# Reviewing a minibinder against anaerobic ribonucleoside-triphosphate reductase-activating protein

The target was a bacterial anaerobic ribonucleoside-triphosphate reductase-activating protein, or possibly one domain of it.

Target sequence: MSTINIAGIIEDSIVDGPGIRVTIFAQGCPRRCEGCHNPQSHAFGTGTDMTVQQLYDAVKHNPLASGITLSGGEPFSQAEGFAELAELLKKDGYEVASYSGYTFEELLAGTDAQKKLLQSLDVLVDGEFVLSKRNLDLRFRGSKNQRILDVPKSLSAQKAIWYDGERWTGK

Its site consisted of strands and loops that mixed hydrophobic side chains with charged ones and exposed backbone. The binder was a helical protein of 73 residues.

Starting binder: DIQRYRQELIREIQRLFERAGNPDEFARAFERFQREVFREARERGNDDGSPLGRMLRRVFRQHELQIPRLLRR

Here is the predicted structure of the unmutated complex.
């Protein structure tokens, strides 16, 4: 199994998606968005290397979580390892979501590993954080340009389709 | 049963977040709930050093740390 460089894990997150989730913060990001929420996760290679098995076990040990959220830095910079993790957890019935500064369209045209990770998600919150578009009333988004996408529907249609369920939108 | 109570507290914190219309409303609801829970624990004879008191501090501290992520520091 692959290793992933991790900035941190929050076992009982309530702010990174609906319900109670395990949030896994990737270390390393190719962007330096103004006002970034996680500037400590920008540098590549400065986190903790964890195997996919270690991350899987950490999620399984949480009796409250029924989903995971990939965040950080940029999860799609380590797409091979995260795809392995996401596939394992999807088989166990977890909802798998990811934040990314890349858009859905960029990931469709991305590396084979990035496409594989994308294919394993239920939900993608895509787009860079843009400080001038910040809105604190947005549920699970930081700025208005970001989208909450239904990944299976978006892949089937080959275009971005917004998640239409109340769980992610609050309405 | 301390573990069951812990799970119930985390679920209630999550429900407070769902009901809140914005981060400030959540922060206020969270603080009120925390005060109520600690008050009730002390009325039952549990101080901060008791097993219940230590569990309560850990739960509320861990979830309090999520609030800045909503407000973007």

At the outset, binder helix 1 lay against target residues including D12, I14, I20, L64 and F140. Helix 2 touched target I14, while helix 3 ran along target D12 through D16 and reached target I10 and F25. All structures and outcomes here were computed, with no affinity measurements behind them.

## Round 1: I13->A and Q14->L

Replacing I13 with alanine and Q14 with leucine lowered predicted affinity, so the starting design remained the incumbent. In helix 1, position 13 still only grazed target I14, and leucine met target I14, G19 and I20 as glutamine had. Elsewhere, hydrogen bonds from binder E18 to target R139 and from binder Q66 to the target D12 backbone disappeared. Those losses may have mattered, but neither replacement could be singled out.

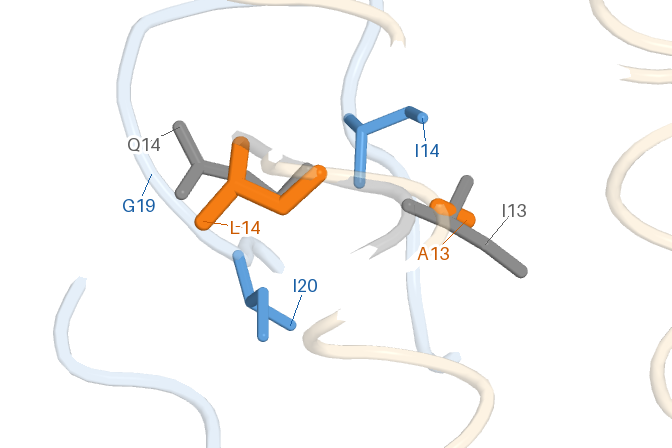
Q14->L and I13->A beside target I14, G19 and I20, with old side chains gray, new ones orange and target residues blue. Here and below, any dashes link polar atoms that lie close in one sampled model; only those that persist from model to model count as bonds in the text.

## Round 2: D24->Y

Predicted affinity increased with D24->Y, which was carried forward. The aspartate in helix 2 had made no lasting contact, whereas tyrosine rested against target L136. Its ring probably extended the interface by covering that nonpolar loop residue.

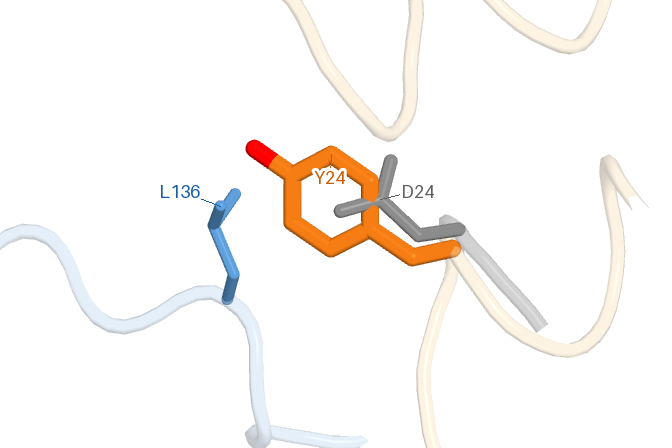
D24->Y beside target L136.

## Round 3: P23->L and L70->E

The pair P23->L and L70->E scored below the incumbent and was dropped. In helix 3, glutamate traded packing against target V15 for a salt bridge with target R134, while position 23 in helix 2 nearly lost target L136. The binder shifted: its N22 reached target D137, but its Y24 left target L136 and its R69 left target D16 and F25. The new charge pair apparently could not repay those losses.

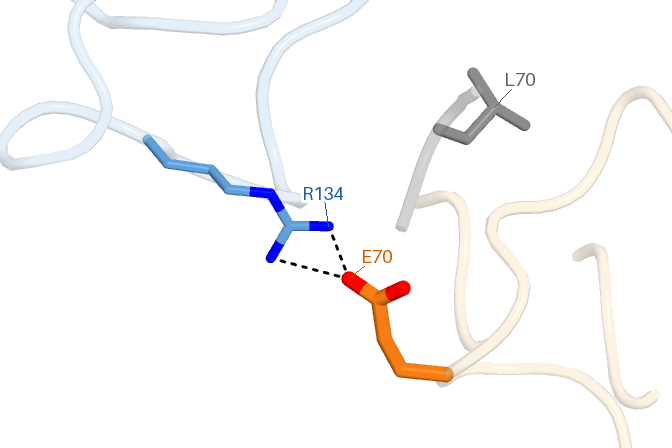
L70->E near target R134, with the old binder superimposed on the new pose.

## Round 4: Q7->W, R11->M and N22->D

With Q7->W, R11->M and N22->D, predicted affinity was far lower, and the incumbent stayed. In helix 1, tryptophan kept target L64 and added P63, but methionine only brushed target I20 and L64, where arginine had packed against the latter. Binder loop position 22 remained at the edge of target D137, so its new negative charge may have been unfavorable. These modest changes did not clearly explain so large a drop.

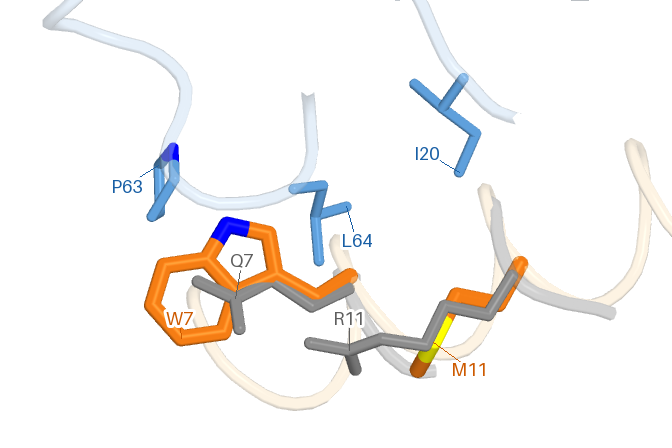
Q7->W and R11->M with target I20, P63 and L64.

## Round 5: R6->M, Q66->M and R73->E

Predicted affinity decreased sharply with R6->M, Q66->M and R73->E, and none was kept. The variant could not be placed reliably, leaving its contacts unknown. Previously, binder R6 had formed a salt bridge with target D12, and binder Q66 had hydrogen-bonded to the target I14 backbone. Methionine could reproduce neither interaction, a plausible cause of the decline. The binder's terminal R73 had touched target G35, H37 and F129, close to the like charge of target R134.

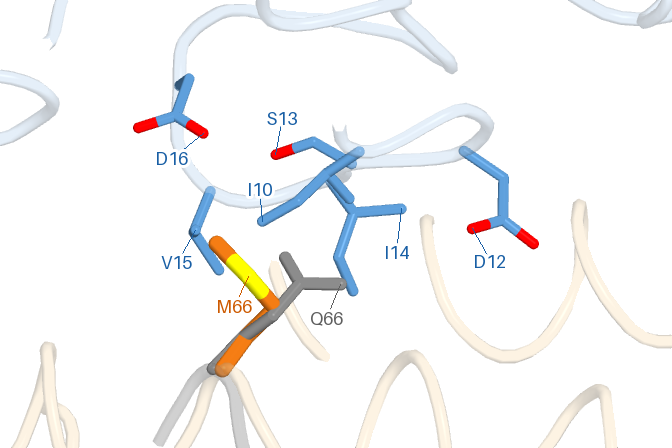
Q66->M with target I10 and D12 through D16.

## Round 6: Q3->E and H63->F

Together, Q3->E and H63->F scored above the incumbent and were adopted. In helix 3, phenylalanine gave up histidine's hydrogen bond to the target D12 backbone and packed against target D12 and I14. The glutamate in helix 1 just reached target P63. Binder Q7 also gained target P63 and binder Q62 bonded to target D12, although binder F17 and P23 lost target V15 and L136, respectively. Better aromatic packing may have helped, but the two replacements were not separated.

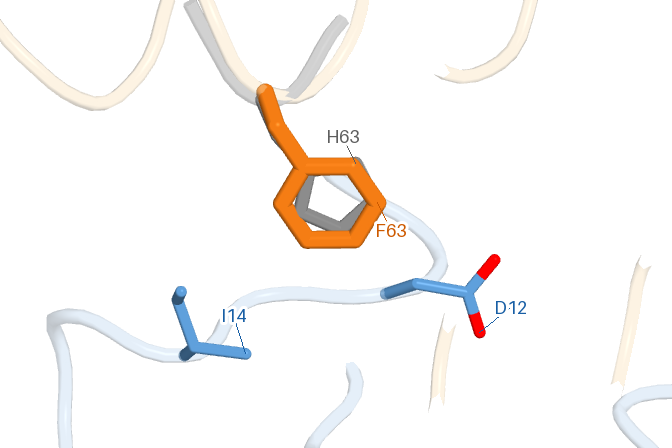
H63->F beside target D12 and I14.

## Round 7: Q14->S and Q66->N

The replacements Q14->S and Q66->N gave much lower predicted affinity and were discarded. Serine retained target I20 but lost I14 and G19. Asparagine retained target V15 but lost S13 and the hydrogen bonds to the target D12 and I14 backbone. Binder Q62 also lost its bond to target D12, though binder F17 regained target V15. Both new side chains were probably too short.

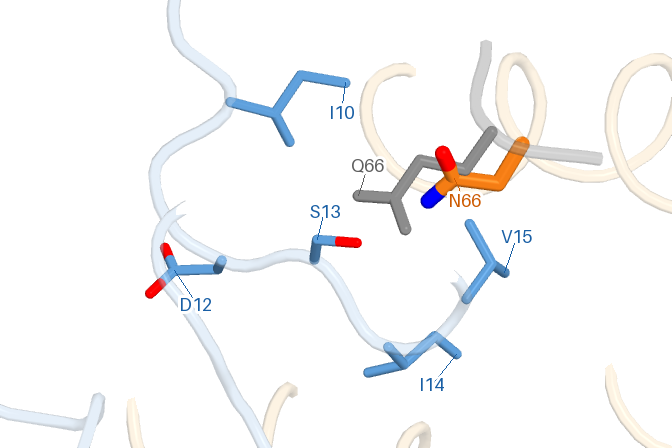
Q66->N with target I10 and D12 through V15.

## Round 8: F17->L, F63->Y and R69->M

Combining F17->L, F63->Y and R69->M scored far below the incumbent, which was retained. Leucine in helix 1 kept target I14 but lost F140. Methionine in helix 3 met target I10 and V15, forfeiting arginine's salt bridge with target D16 and its contact with F25. Tyrosine bonded to the target D12 backbone, while binder I10 and Q62 lost that residue. Binder R73 picked up target D16 and Y99, apparently without making up the difference.

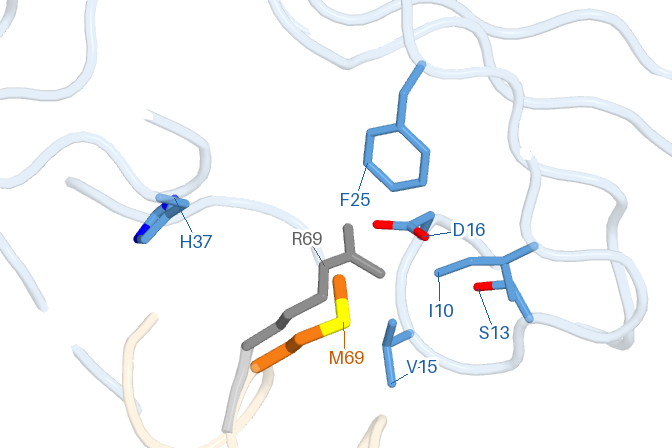
R69->M among target I10, S13, V15, D16, F25 and H37.

## Round 9: Q14->L, Q62->N and P68->E

Predicted affinity was higher with Q14->L, Q62->N and P68->E, and all three entered the incumbent. Leucine again covered target I14, G19 and I20, a nonpolar patch compatible with its chemistry. In helix 3, position 62 switched its hydrogen bond from target D12 to the target E11 backbone. Position 68 stayed off the interface, though removing proline may have steadied the helix. Binder R11 lost target L64.

Q14->L had also appeared in the lower-scoring round 1, so the accompanying replacements or the changed background probably made the difference.

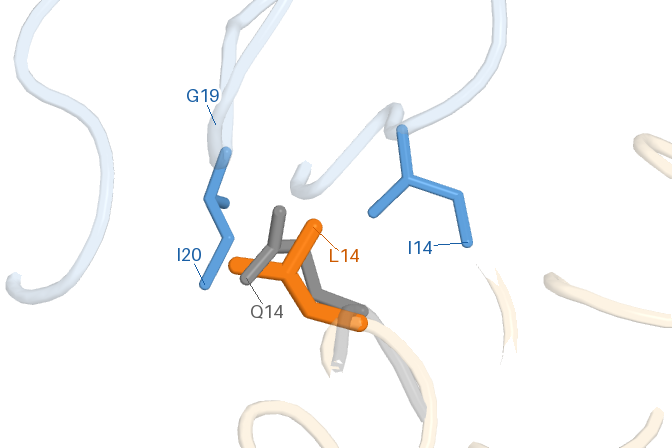
Q14->L against target I14, G19 and I20.

## Round 10: Q66->R, L70->M and L71->R

A large decrease in predicted affinity followed Q66->R, L70->M and L71->R, so helix 3 was left as it was. Arginine at 66 kept the bond to the target D12 backbone but lost the one to I14, along with packing against target S13 and V15. Methionine preserved position 70's contact with target V15. Position 71 lost its backbone hydrogen bond to target R134 and merely skimmed target L136. The missing bonds offered a likely explanation.

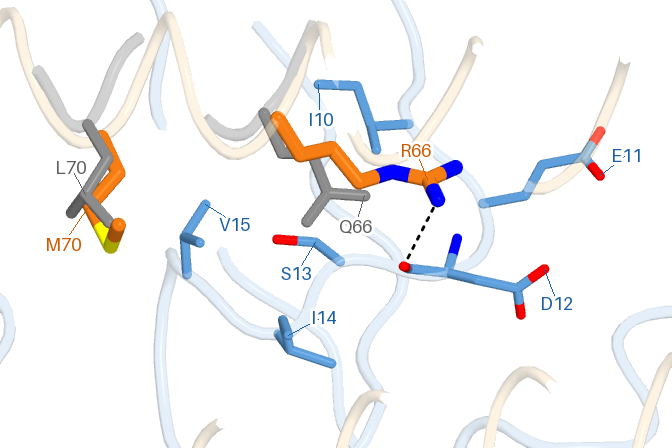
Q66->R and L70->M along target I10 through V15.

## Round 11: F17->Y and R73->F

Predicted affinity was essentially unchanged by F17->Y and R73->F, and the incumbent stood. Tyrosine met target I14, V15 and F140 just as phenylalanine had, suggesting that either ring fitted. At the binder's end, phenylalanine lost a backbone hydrogen bond to target R134 but still lay against it and added target L131. Binder Q66 lost target I10. These changes may have roughly cancelled.

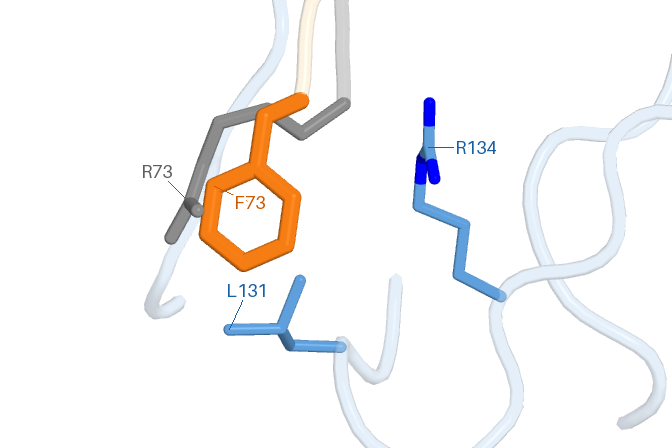
R73->F beside target L131 and R134.

## Round 12: E3->M, I10->N and N62->Y

The binder carrying E3->M, I10->N and N62->Y scored far below the incumbent and was set aside. No dependable arrangement of the complex emerged. Binder I10 had sat against target D12, I20 and L64, a largely nonpolar setting that probably suited asparagine poorly. However, binder N62 had bonded to the target E11 backbone and binder E3 had grazed target P63, so the cause remained unresolved.

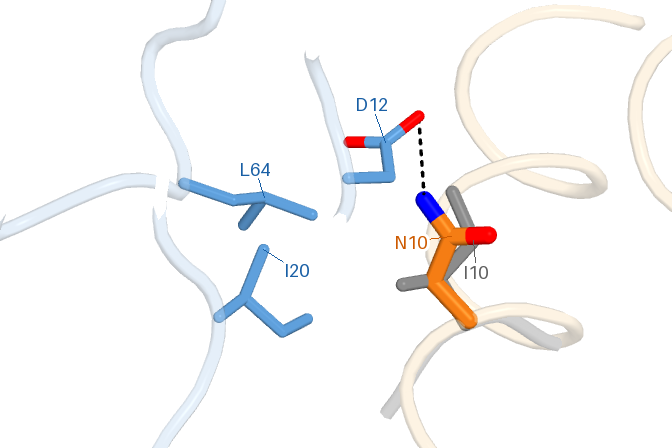
Binder I10->N with target D12, I20 and L64.

## Round 13: R6->Y, Q7->N and L70->R

Predicted affinity was much lower after R6->Y, Q7->N and L70->R, and none was retained. Tyrosine exchanged the salt bridge with target D12 for a hydrogen bond, and binder I10 lost that residue. Asparagine kept target L64 but no longer reached P63. Arginine at 70 left target V15 and bonded to the backbone of target L136 and L138. These new bonds seemingly did not compensate for the lost charge pairing and packing.

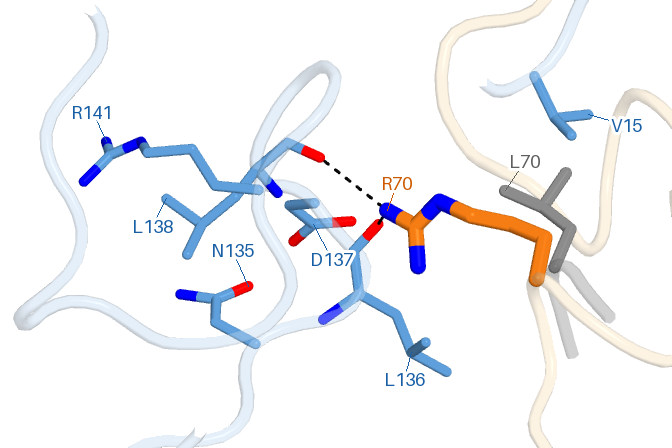
L70->R with target V15, N135 through L138, and R141.

## Round 14: Q7->R, P23->Q and F63->K

Introducing Q7->R, P23->Q and F63->K greatly decreased predicted affinity, leaving the incumbent in place. Position 7 lost target P63. Glutamine, lysine and binder R73 gained hydrogen bonds to the target backbone at L136, D12 and V15, respectively. Lysine still touched target I14, but putting a charge where a ring had packed may have been costly. The contacts alone did not account for the size of the decline.

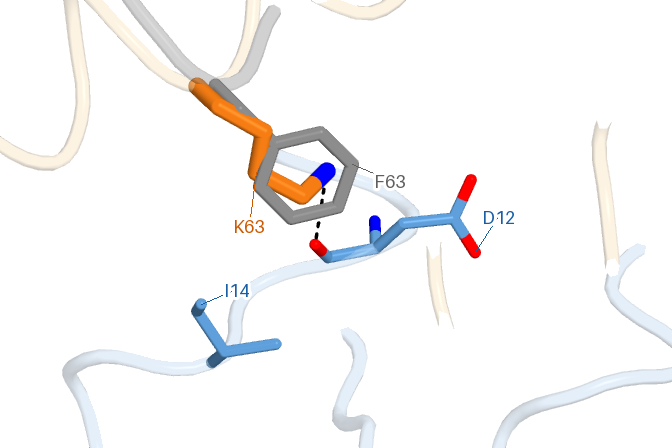
F63->K beside target D12 and I14.

## Round 15: L14->Y and R69->L

The variant with L14->Y and R69->L had lower predicted affinity and was not adopted. Tyrosine kept target I14, G19 and I20 and added a bond to the G19 backbone, while binder I10 lost target I20. Leucine at 69 made only glancing contact with target I10, F25, H37 and N38. As in round 8, losing arginine's packing and its salt bridge with target D16 plausibly contributed.

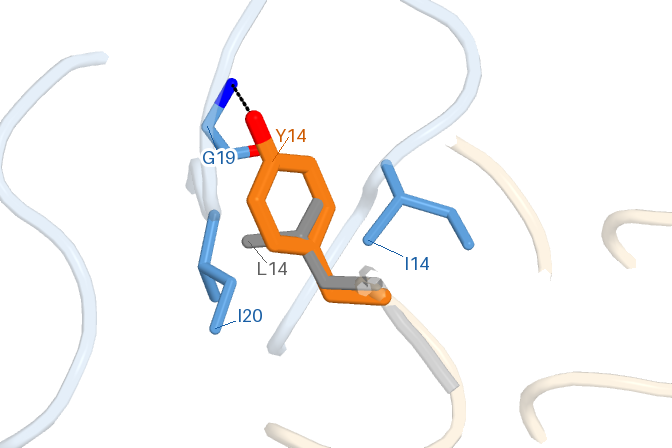
L14->Y against target I14, G19 and I20.

## Round 16: E3->F and L14->I

With E3->F and L14->I, the design scored far below the incumbent, which was kept. Phenylalanine found no stable partner. The new isoleucine held target I14 and I20 but lost G19, and binder I10 lost target D12 and I20. Branching nearer the backbone may have disturbed packing along helix 1, although that replacement was not tested alone.

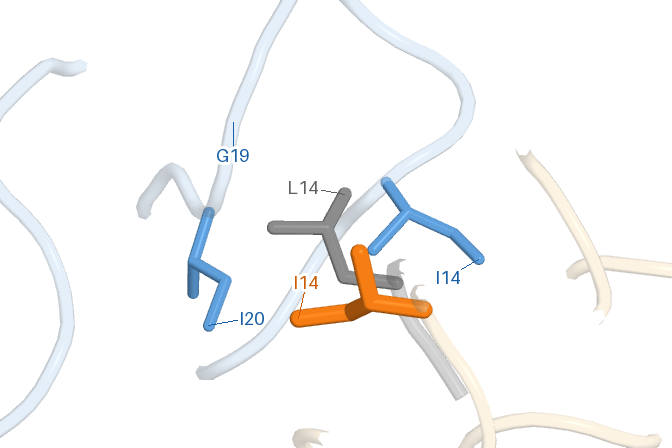
Binder L14->I with target I14, G19 and I20.

## The final design

The incumbent from round 9 was the best overall, with predicted affinity far higher than the starting design's. It carried Q3->E, Q14->L, D24->Y, Q62->N, H63->F and P68->E.

Final binder: DIERYRQELIREILRLFERAGNPYEFARAFERFQREVFREARERGNDDGSPLGRMLRRVFRNFELQIERLLRR

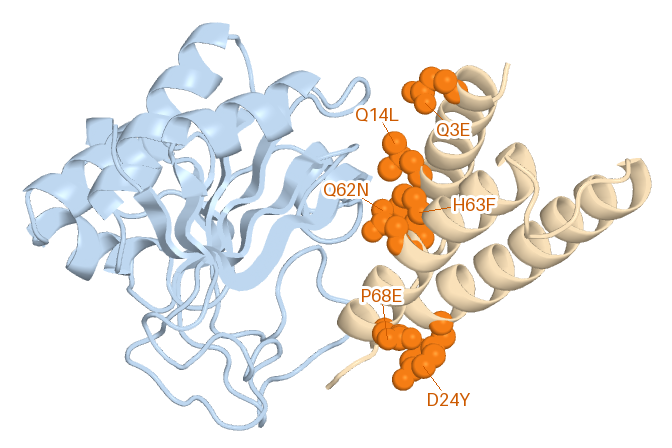
The whole final complex, with the target pale blue, the binder pale orange and side chains that differ from the start as orange spheres.

## What this target wanted from a binder

The predictions favored nonpolar coverage of target I14, V15, I20 and L64, supplied by binder I10, L14, F26, F63 and L70, together with an aromatic ring at 17 that reached target F140. Glutamine made the same contacts as leucine at binder position 14. Binder Y24, against target L136, was the only gain isolated to one replacement, so the other preferences remained inferences.

Around that core, the predictions favored arginines at binder positions 6 and 69 to pair with target D12 and D16, and glutamine at 66 to bond with the target D12 and I14 backbone. Binder N62 added a bond to the target E11 backbone.

They argued against shortening or otherwise replacing binder Q66, removing either arginine, making position 10 polar, putting serine or isoleucine at 14, or placing a charge at 63 or 70. Variants that gained polar contacts while giving up established packing repeatedly had lower predicted affinity.